Substitutions in a nanobody directed at the RimM PRC barrel domain

The target was the PRC barrel domain of ribosome maturation factor RimM from Moorella thermoacetica.

Target sequence: EGHYYIYQLLGSRVYTTGGEFLGILRDILATGANDVYVVRNEDAGEILIPALKTVVRQVDLARKEIRVELPPGL

Starting nanobody, numbered sequentially: QVQLVESGGGLVQAGGSLRLSCAASGFTGPIYLSAWFRRAPGKEREFVAAILWSDGLTFYTDSVKGRFTISRDHAKNTVSLQMNSLRPEDTAVYYCATQGSLNLPAYWGQGTRVTVSA

All structures and effects on binding were computed, and none was measured.

In step 1, the substitution Y32F in the binder's CDR1 was computed to be favorable, and the variant became the template, the best design so far. Both rings lay against target P50 and P71, so removing the hydroxyl may simply have suited these nonpolar prolines.

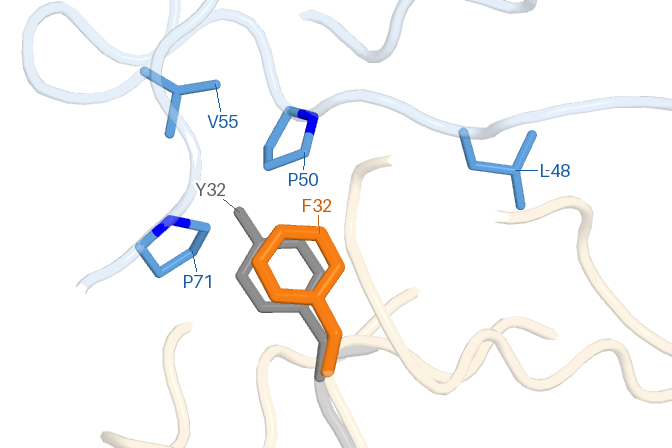
Y32F beside target P50 and P71, with the old side chain gray, the new one orange and target residues blue. Here and below, any dashes link polar atoms that lie close in one sampled model; the discussion ignores those that don't recur across predictions.

Step 2 combined D55N in CDR2 with P105G and A106L in CDR3 and left the prediction about level, so the template stayed. Binder position 55 made no persistent contact in either form. Glycine gave up the proline's fit against target A44 and G45, while leucine kept a backbone hydrogen bond to target E46 and added packing against E46 and L48.

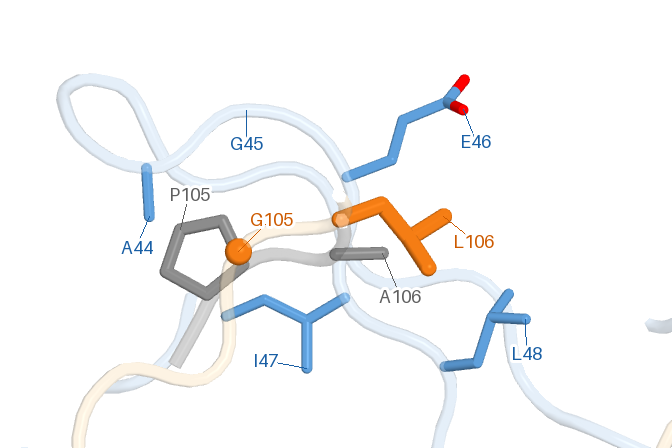
P105G and A106L along target A44 to L48.

In step 3, F32I, F59L and N103I were predicted to destabilize the complex severely and were discarded. The binder's F59, in CDR2, had covered target T31, N34, V36, P50 and L52, and its N103, in CDR3, had hydrogen-bonded to target E20. The variant could not be placed reliably, so the cost of losing two rings and a polar group could not be apportioned.

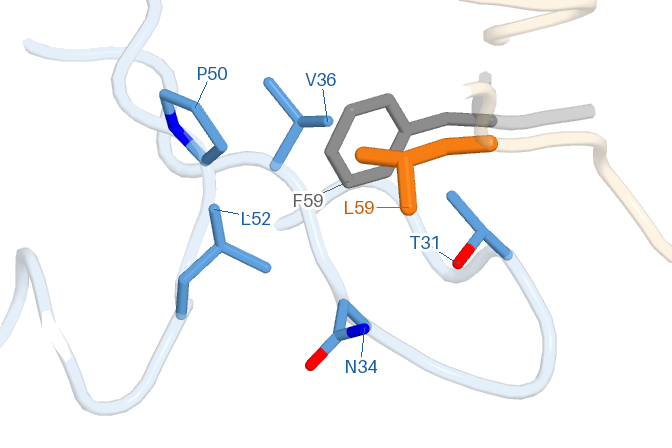
F59L among target T31, N34, V36, P50 and L52.

Step 4 repeated P105G and A106L without D55N; the predicted effect was neutral and the template was unchanged. The same exchange of contacts appeared as in step 2, suggesting that D55N mattered little and that the leucine's gain might offset the proline's loss.

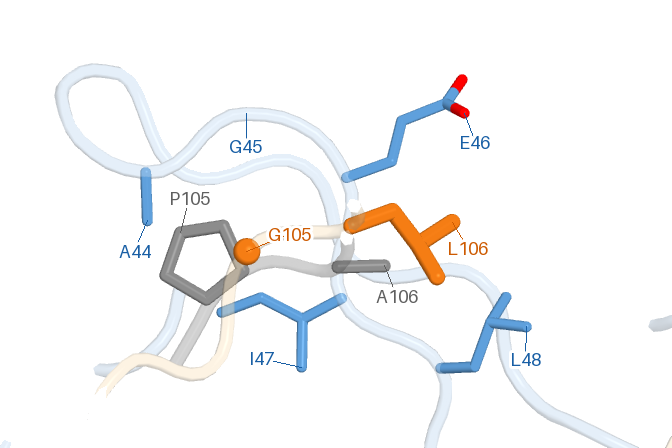
P105G and A106L near target A44, G45, E46 and L48.

Step 5, S54A with A106L, came out slightly ahead in the prediction and became the template. With the binder's P105 retained, L106 again added side-chain contact with target E46 and L48. CDR2 position 54 had no lasting contact before or after, making leucine the likelier contributor, although it was not tested alone.

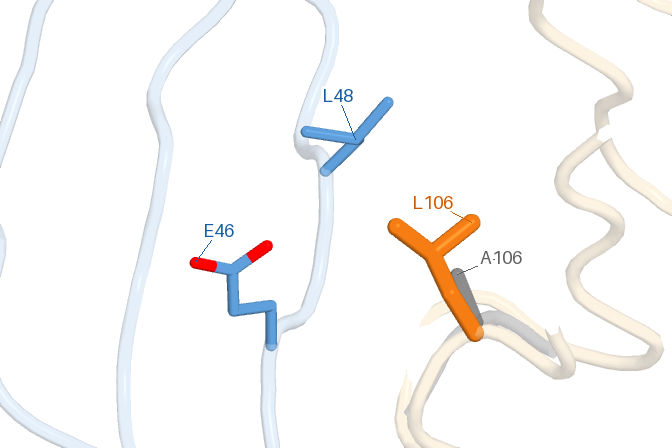
A106L beside target E46 and L48.

For step 6, F32I with L33Y, the predicted effect was strongly negative, and neither was kept. The binder's F32 had rested on target P50 and P71, and its L33 on target L48. No dependable binding mode emerged, so crowding by tyrosine or loss of the flat ring remained conjectures.

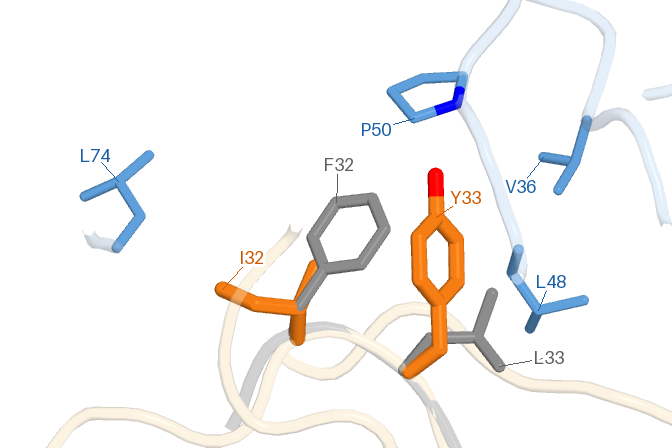
L33Y and F32I near target V36, L48, P50 and L74, with the old binder overlaid on the new pose.

Step 7 introduced F32Y, N103D and P105F, with no appreciable predicted change, and the template stood. The binder's F105 spread across target N41 and A44 to I47, but D103 lost the hydrogen bond to target E20, a fellow acid. The salt bridge from framework R45 to target E46 also disappeared. Gains and losses may have cancelled.

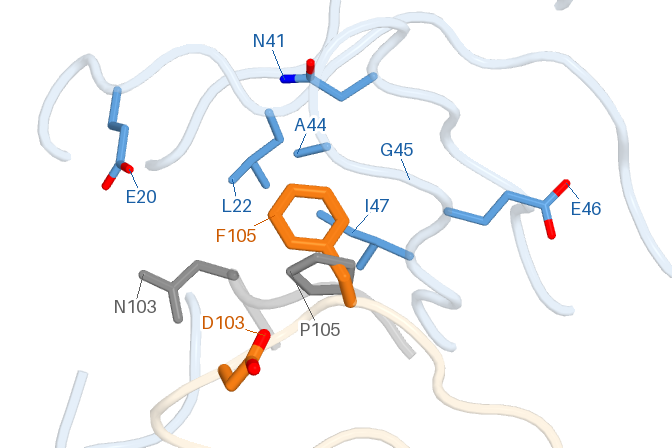
P105F and N103D with target E20, N41 and A44 to I47.

In step 8, L33V, L52V and P105Y came out behind in the prediction and were dropped. The tyrosine hydrogen-bonded to target N41 and the L22 backbone. However, binder V33 traded target L48 for P50, and binder V52 only grazed that proline. Shortening the two leucines may have cost more than the new bonds returned.

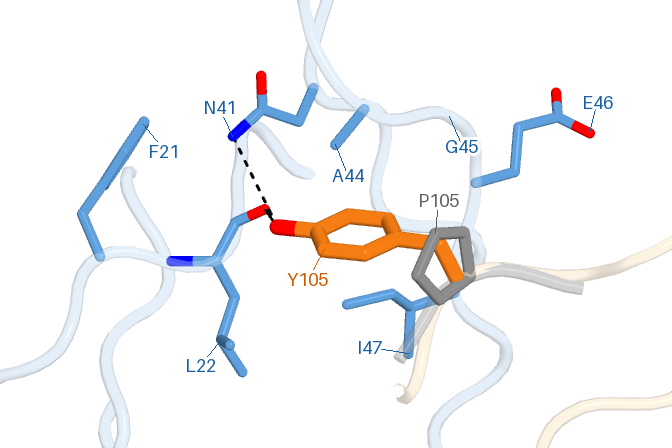
P105Y with target L22, N41 and A44 to I47.

Step 9 tested P105G alone, which was computed to be slightly unfavorable and was not adopted. Glycine only skimmed the surface around target A44, and binder F32 and L102 both lost contact with target P71. Lost packing or a looser CDR3 could explain the small penalty.

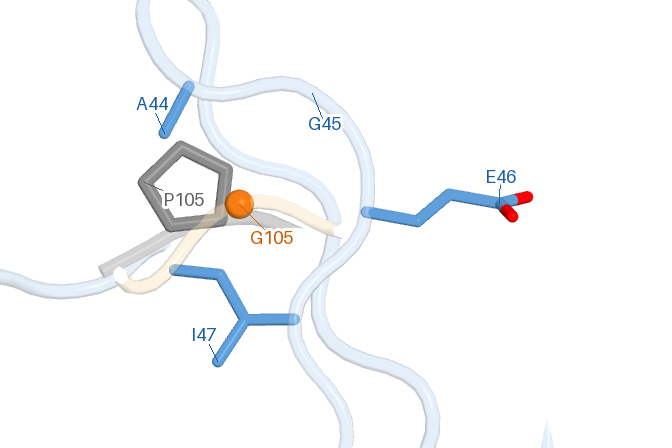
P105G opposite target A44 to I47.

In step 10, P30M, F32Q and L102D were predicted to stabilize the complex and formed the new template. Binder M30 lay against target G73 and L74, Q32 hydrogen-bonded to the backbone of target P71, and I31 gained a backbone hydrogen bond with target L74. In CDR3, D102 gave up the leucine's contacts with target I49 and P71. A closer hold on the target's C-terminal loop plausibly outweighed that loss, though no single substitution could be credited.

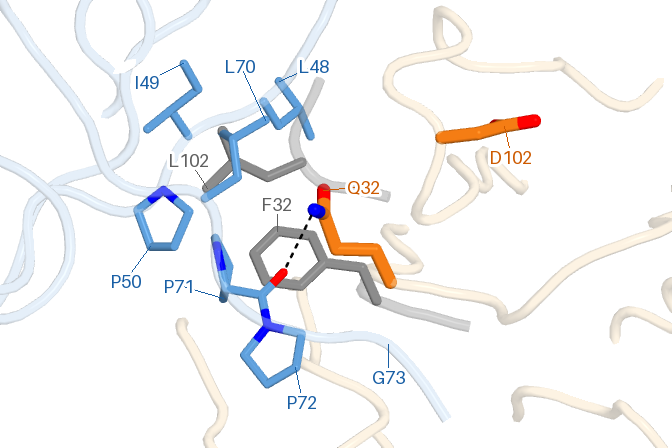
F32Q and L102D near target I49, P50 and L70 to G73.

The reversion M30P in step 11 made essentially no difference to the prediction, and the template kept methionine. Proline now also reached target G73 and L74, implying that the preceding gain owed more to the changes at binder positions 32 and 102.

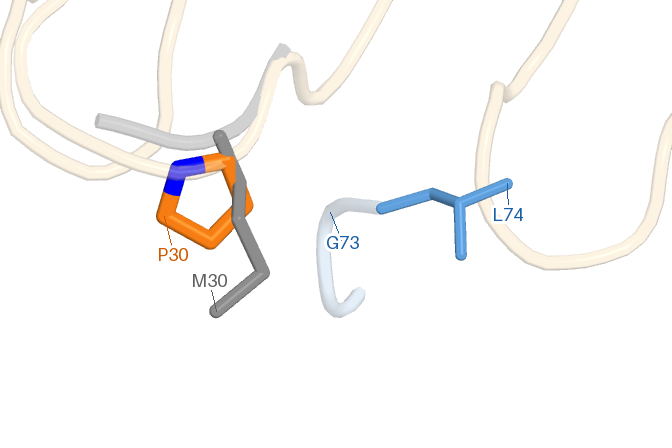
M30P beside target G73 and L74.

Step 12, N103V with L106A, was computed to be about neutral and was not carried forward. Valine lost the hydrogen bond to target E20; alanine lost the leucine's packing but preserved the backbone bond to target E46. Neither original side chain appeared essential in this template.

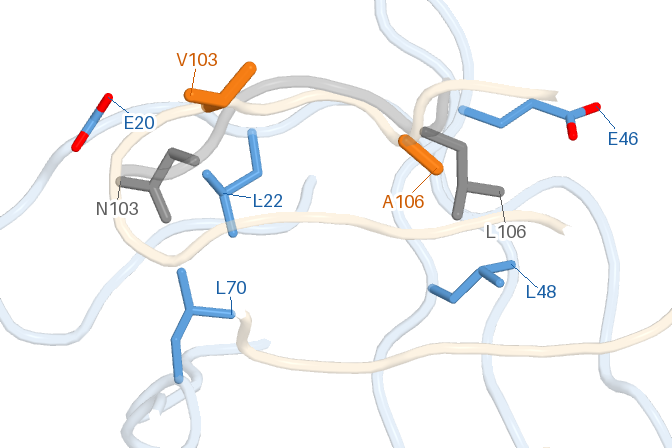
L106A and N103V with target E20, E46 and L48.

Step 13 brought in Q32M, P105Q and L106V, which fell far behind in the prediction and were rejected. Methionine could not donate the glutamine's hydrogen bond to target P71, and a branched valine might have disturbed backbone pairing with target E46. Without a trustworthy model of the complex, both ideas were tentative.

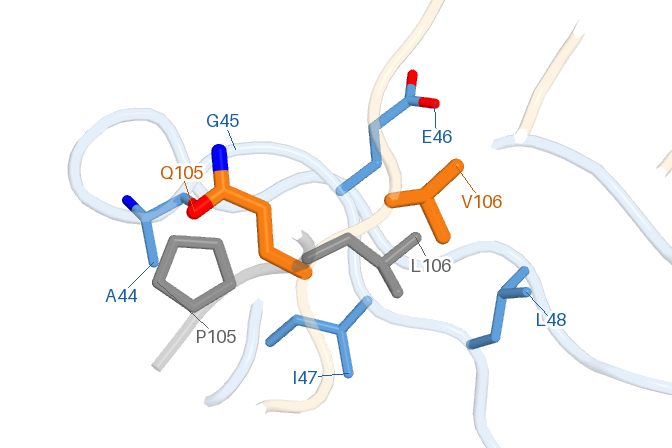
L106V and P105Q along target A44 to L48.

In step 14, N103Y and L106V had a strongly negative predicted effect and were set aside. The binder's placement was again uncertain. Because step 12 had tolerated losing both original side chains, the fault probably lay with what was added: tyrosine's bulk, or valine's branching next to the backbone, which step 13 shared.

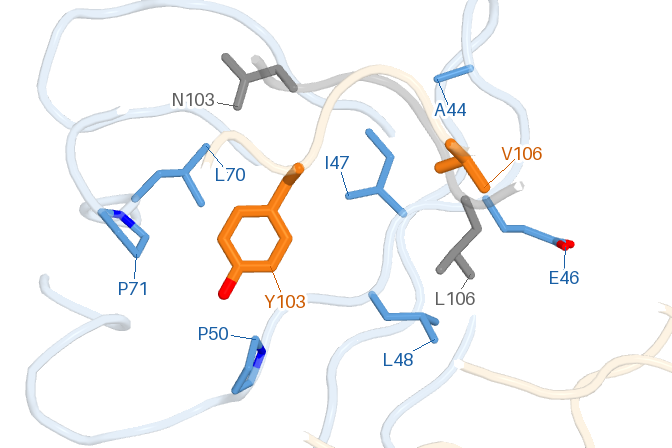
N103Y and L106V near target E46, L48, L70 and P71.

Step 15, comprising M30P, A54S and P105R, was computed to be highly unfavorable, leaving the template in place. Binder positions 30 and 54 kept their contacts. R105 exchanged packing at target G45 for a hydrogen bond to the target's D43 backbone, and binder L106 lost its backbone bond to target E46. Arginine may have pulled CDR3 off that strand.

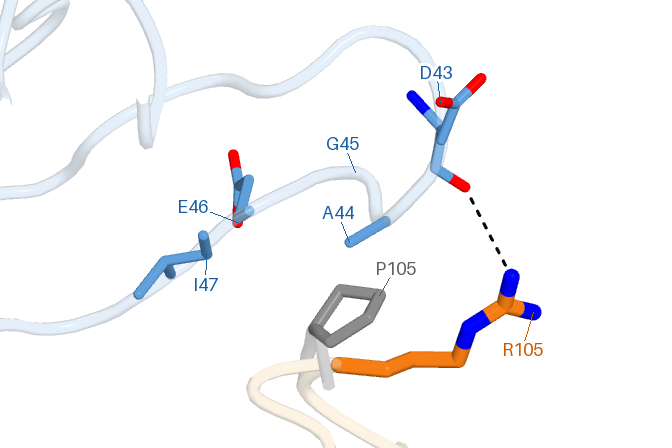
P105R beside target D43 to I47.

In step 16, M30S, Q32F and P105G were predicted to destabilize the complex greatly and were not retained. Serine added a hydrogen bond to target L74 and phenylalanine regained target P50, but the bonds from binder I31, Q32 and S101 to the target's C-terminal backbone were lost. That loss, together with glycine's sparse contact, offered a likely explanation.

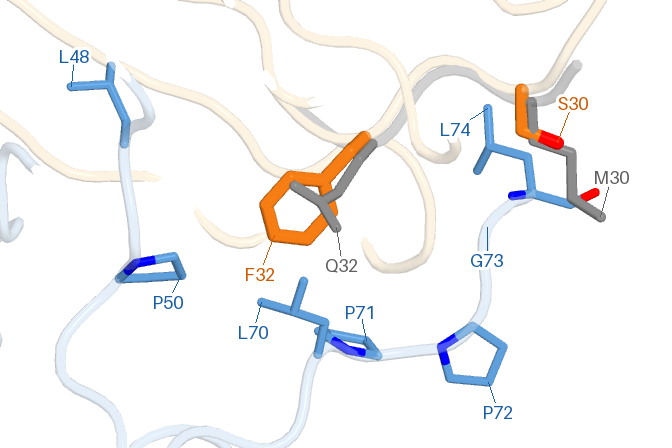
Q32F and M30S with target P50 and L70 to L74.

Step 17 restored starting residues through Q32Y, A54S and D102L and came out behind the template in the prediction. Leucine recovered contacts with target I49, L70 and P71, and tyrosine met target P50 and P71. Meanwhile CDR1 released target G73 and L74, and binder position 54 left target P72. The restored hydrophobic contacts apparently did not make up for these losses.

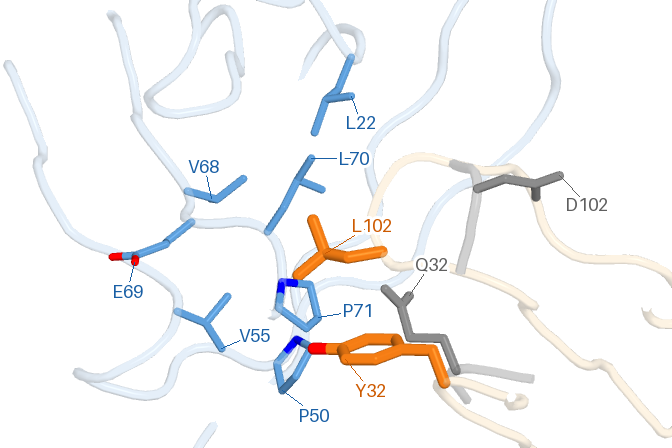
Q32Y and D102L near target P50, L70 and P71.

The best design overall was the template from step 10, which carried P30M, Y32Q, S54A, L102D and A106L. It came out far ahead of the starting nanobody in the prediction, with a confidently modelled interface.

Final sequence: QVQLVESGGGLVQAGGSLRLSCAASGFTGMIQLSAWFRRAPGKEREFVAAILWADGLTFYTDSVKGRFTISRDHAKNTVSLQMNSLRPEDTAVYYCATQGSDNLPLYWGQGTRVTVSA

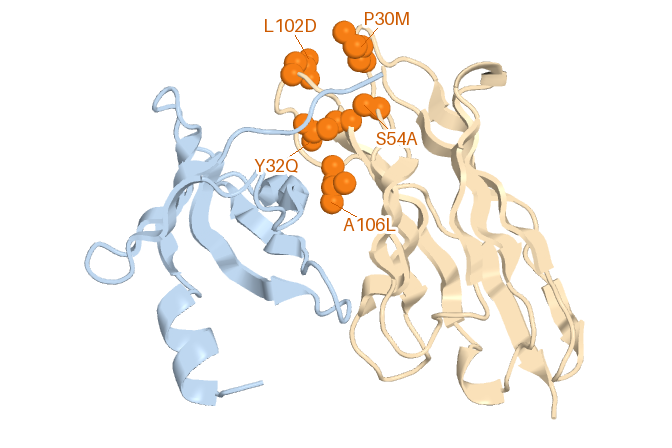
The final complex, with the target pale blue, the binder pale orange and side chains that differ from the start as orange spheres.

Taken together, the predictions favored a binder that covered the target's hydrophobic patch and hydrogen-bonded to exposed backbone around it. Aromatic and aliphatic side chains at binder L33, F37, F47, L52, L57 and F59 covered target L29, V36, L48, P50 and L52. Binder Q99 and L106 bonded to the backbone of target L48 and E46, respectively, supported by the salt bridge from binder R45. At the target's P71 to L74 loop, the preferred arrangement paired a hydrogen-bonding glutamine at binder position 32 with aspartate at 102.

The predictions accepted methionine or proline at binder position 30, asparagine or valine at 103, and leucine or alanine at 106, and mildly preferred proline to glycine at 105. They disfavored variants with isoleucine at 32, arginine at 105 or valine at 106, and those with smaller side chains at 33, 52 or 59, although each of these was seen only alongside other substitutions. Variants that gained contacts while breaking the backbone hydrogen bonds to target E46 or L74 were consistently predicted to bind less well.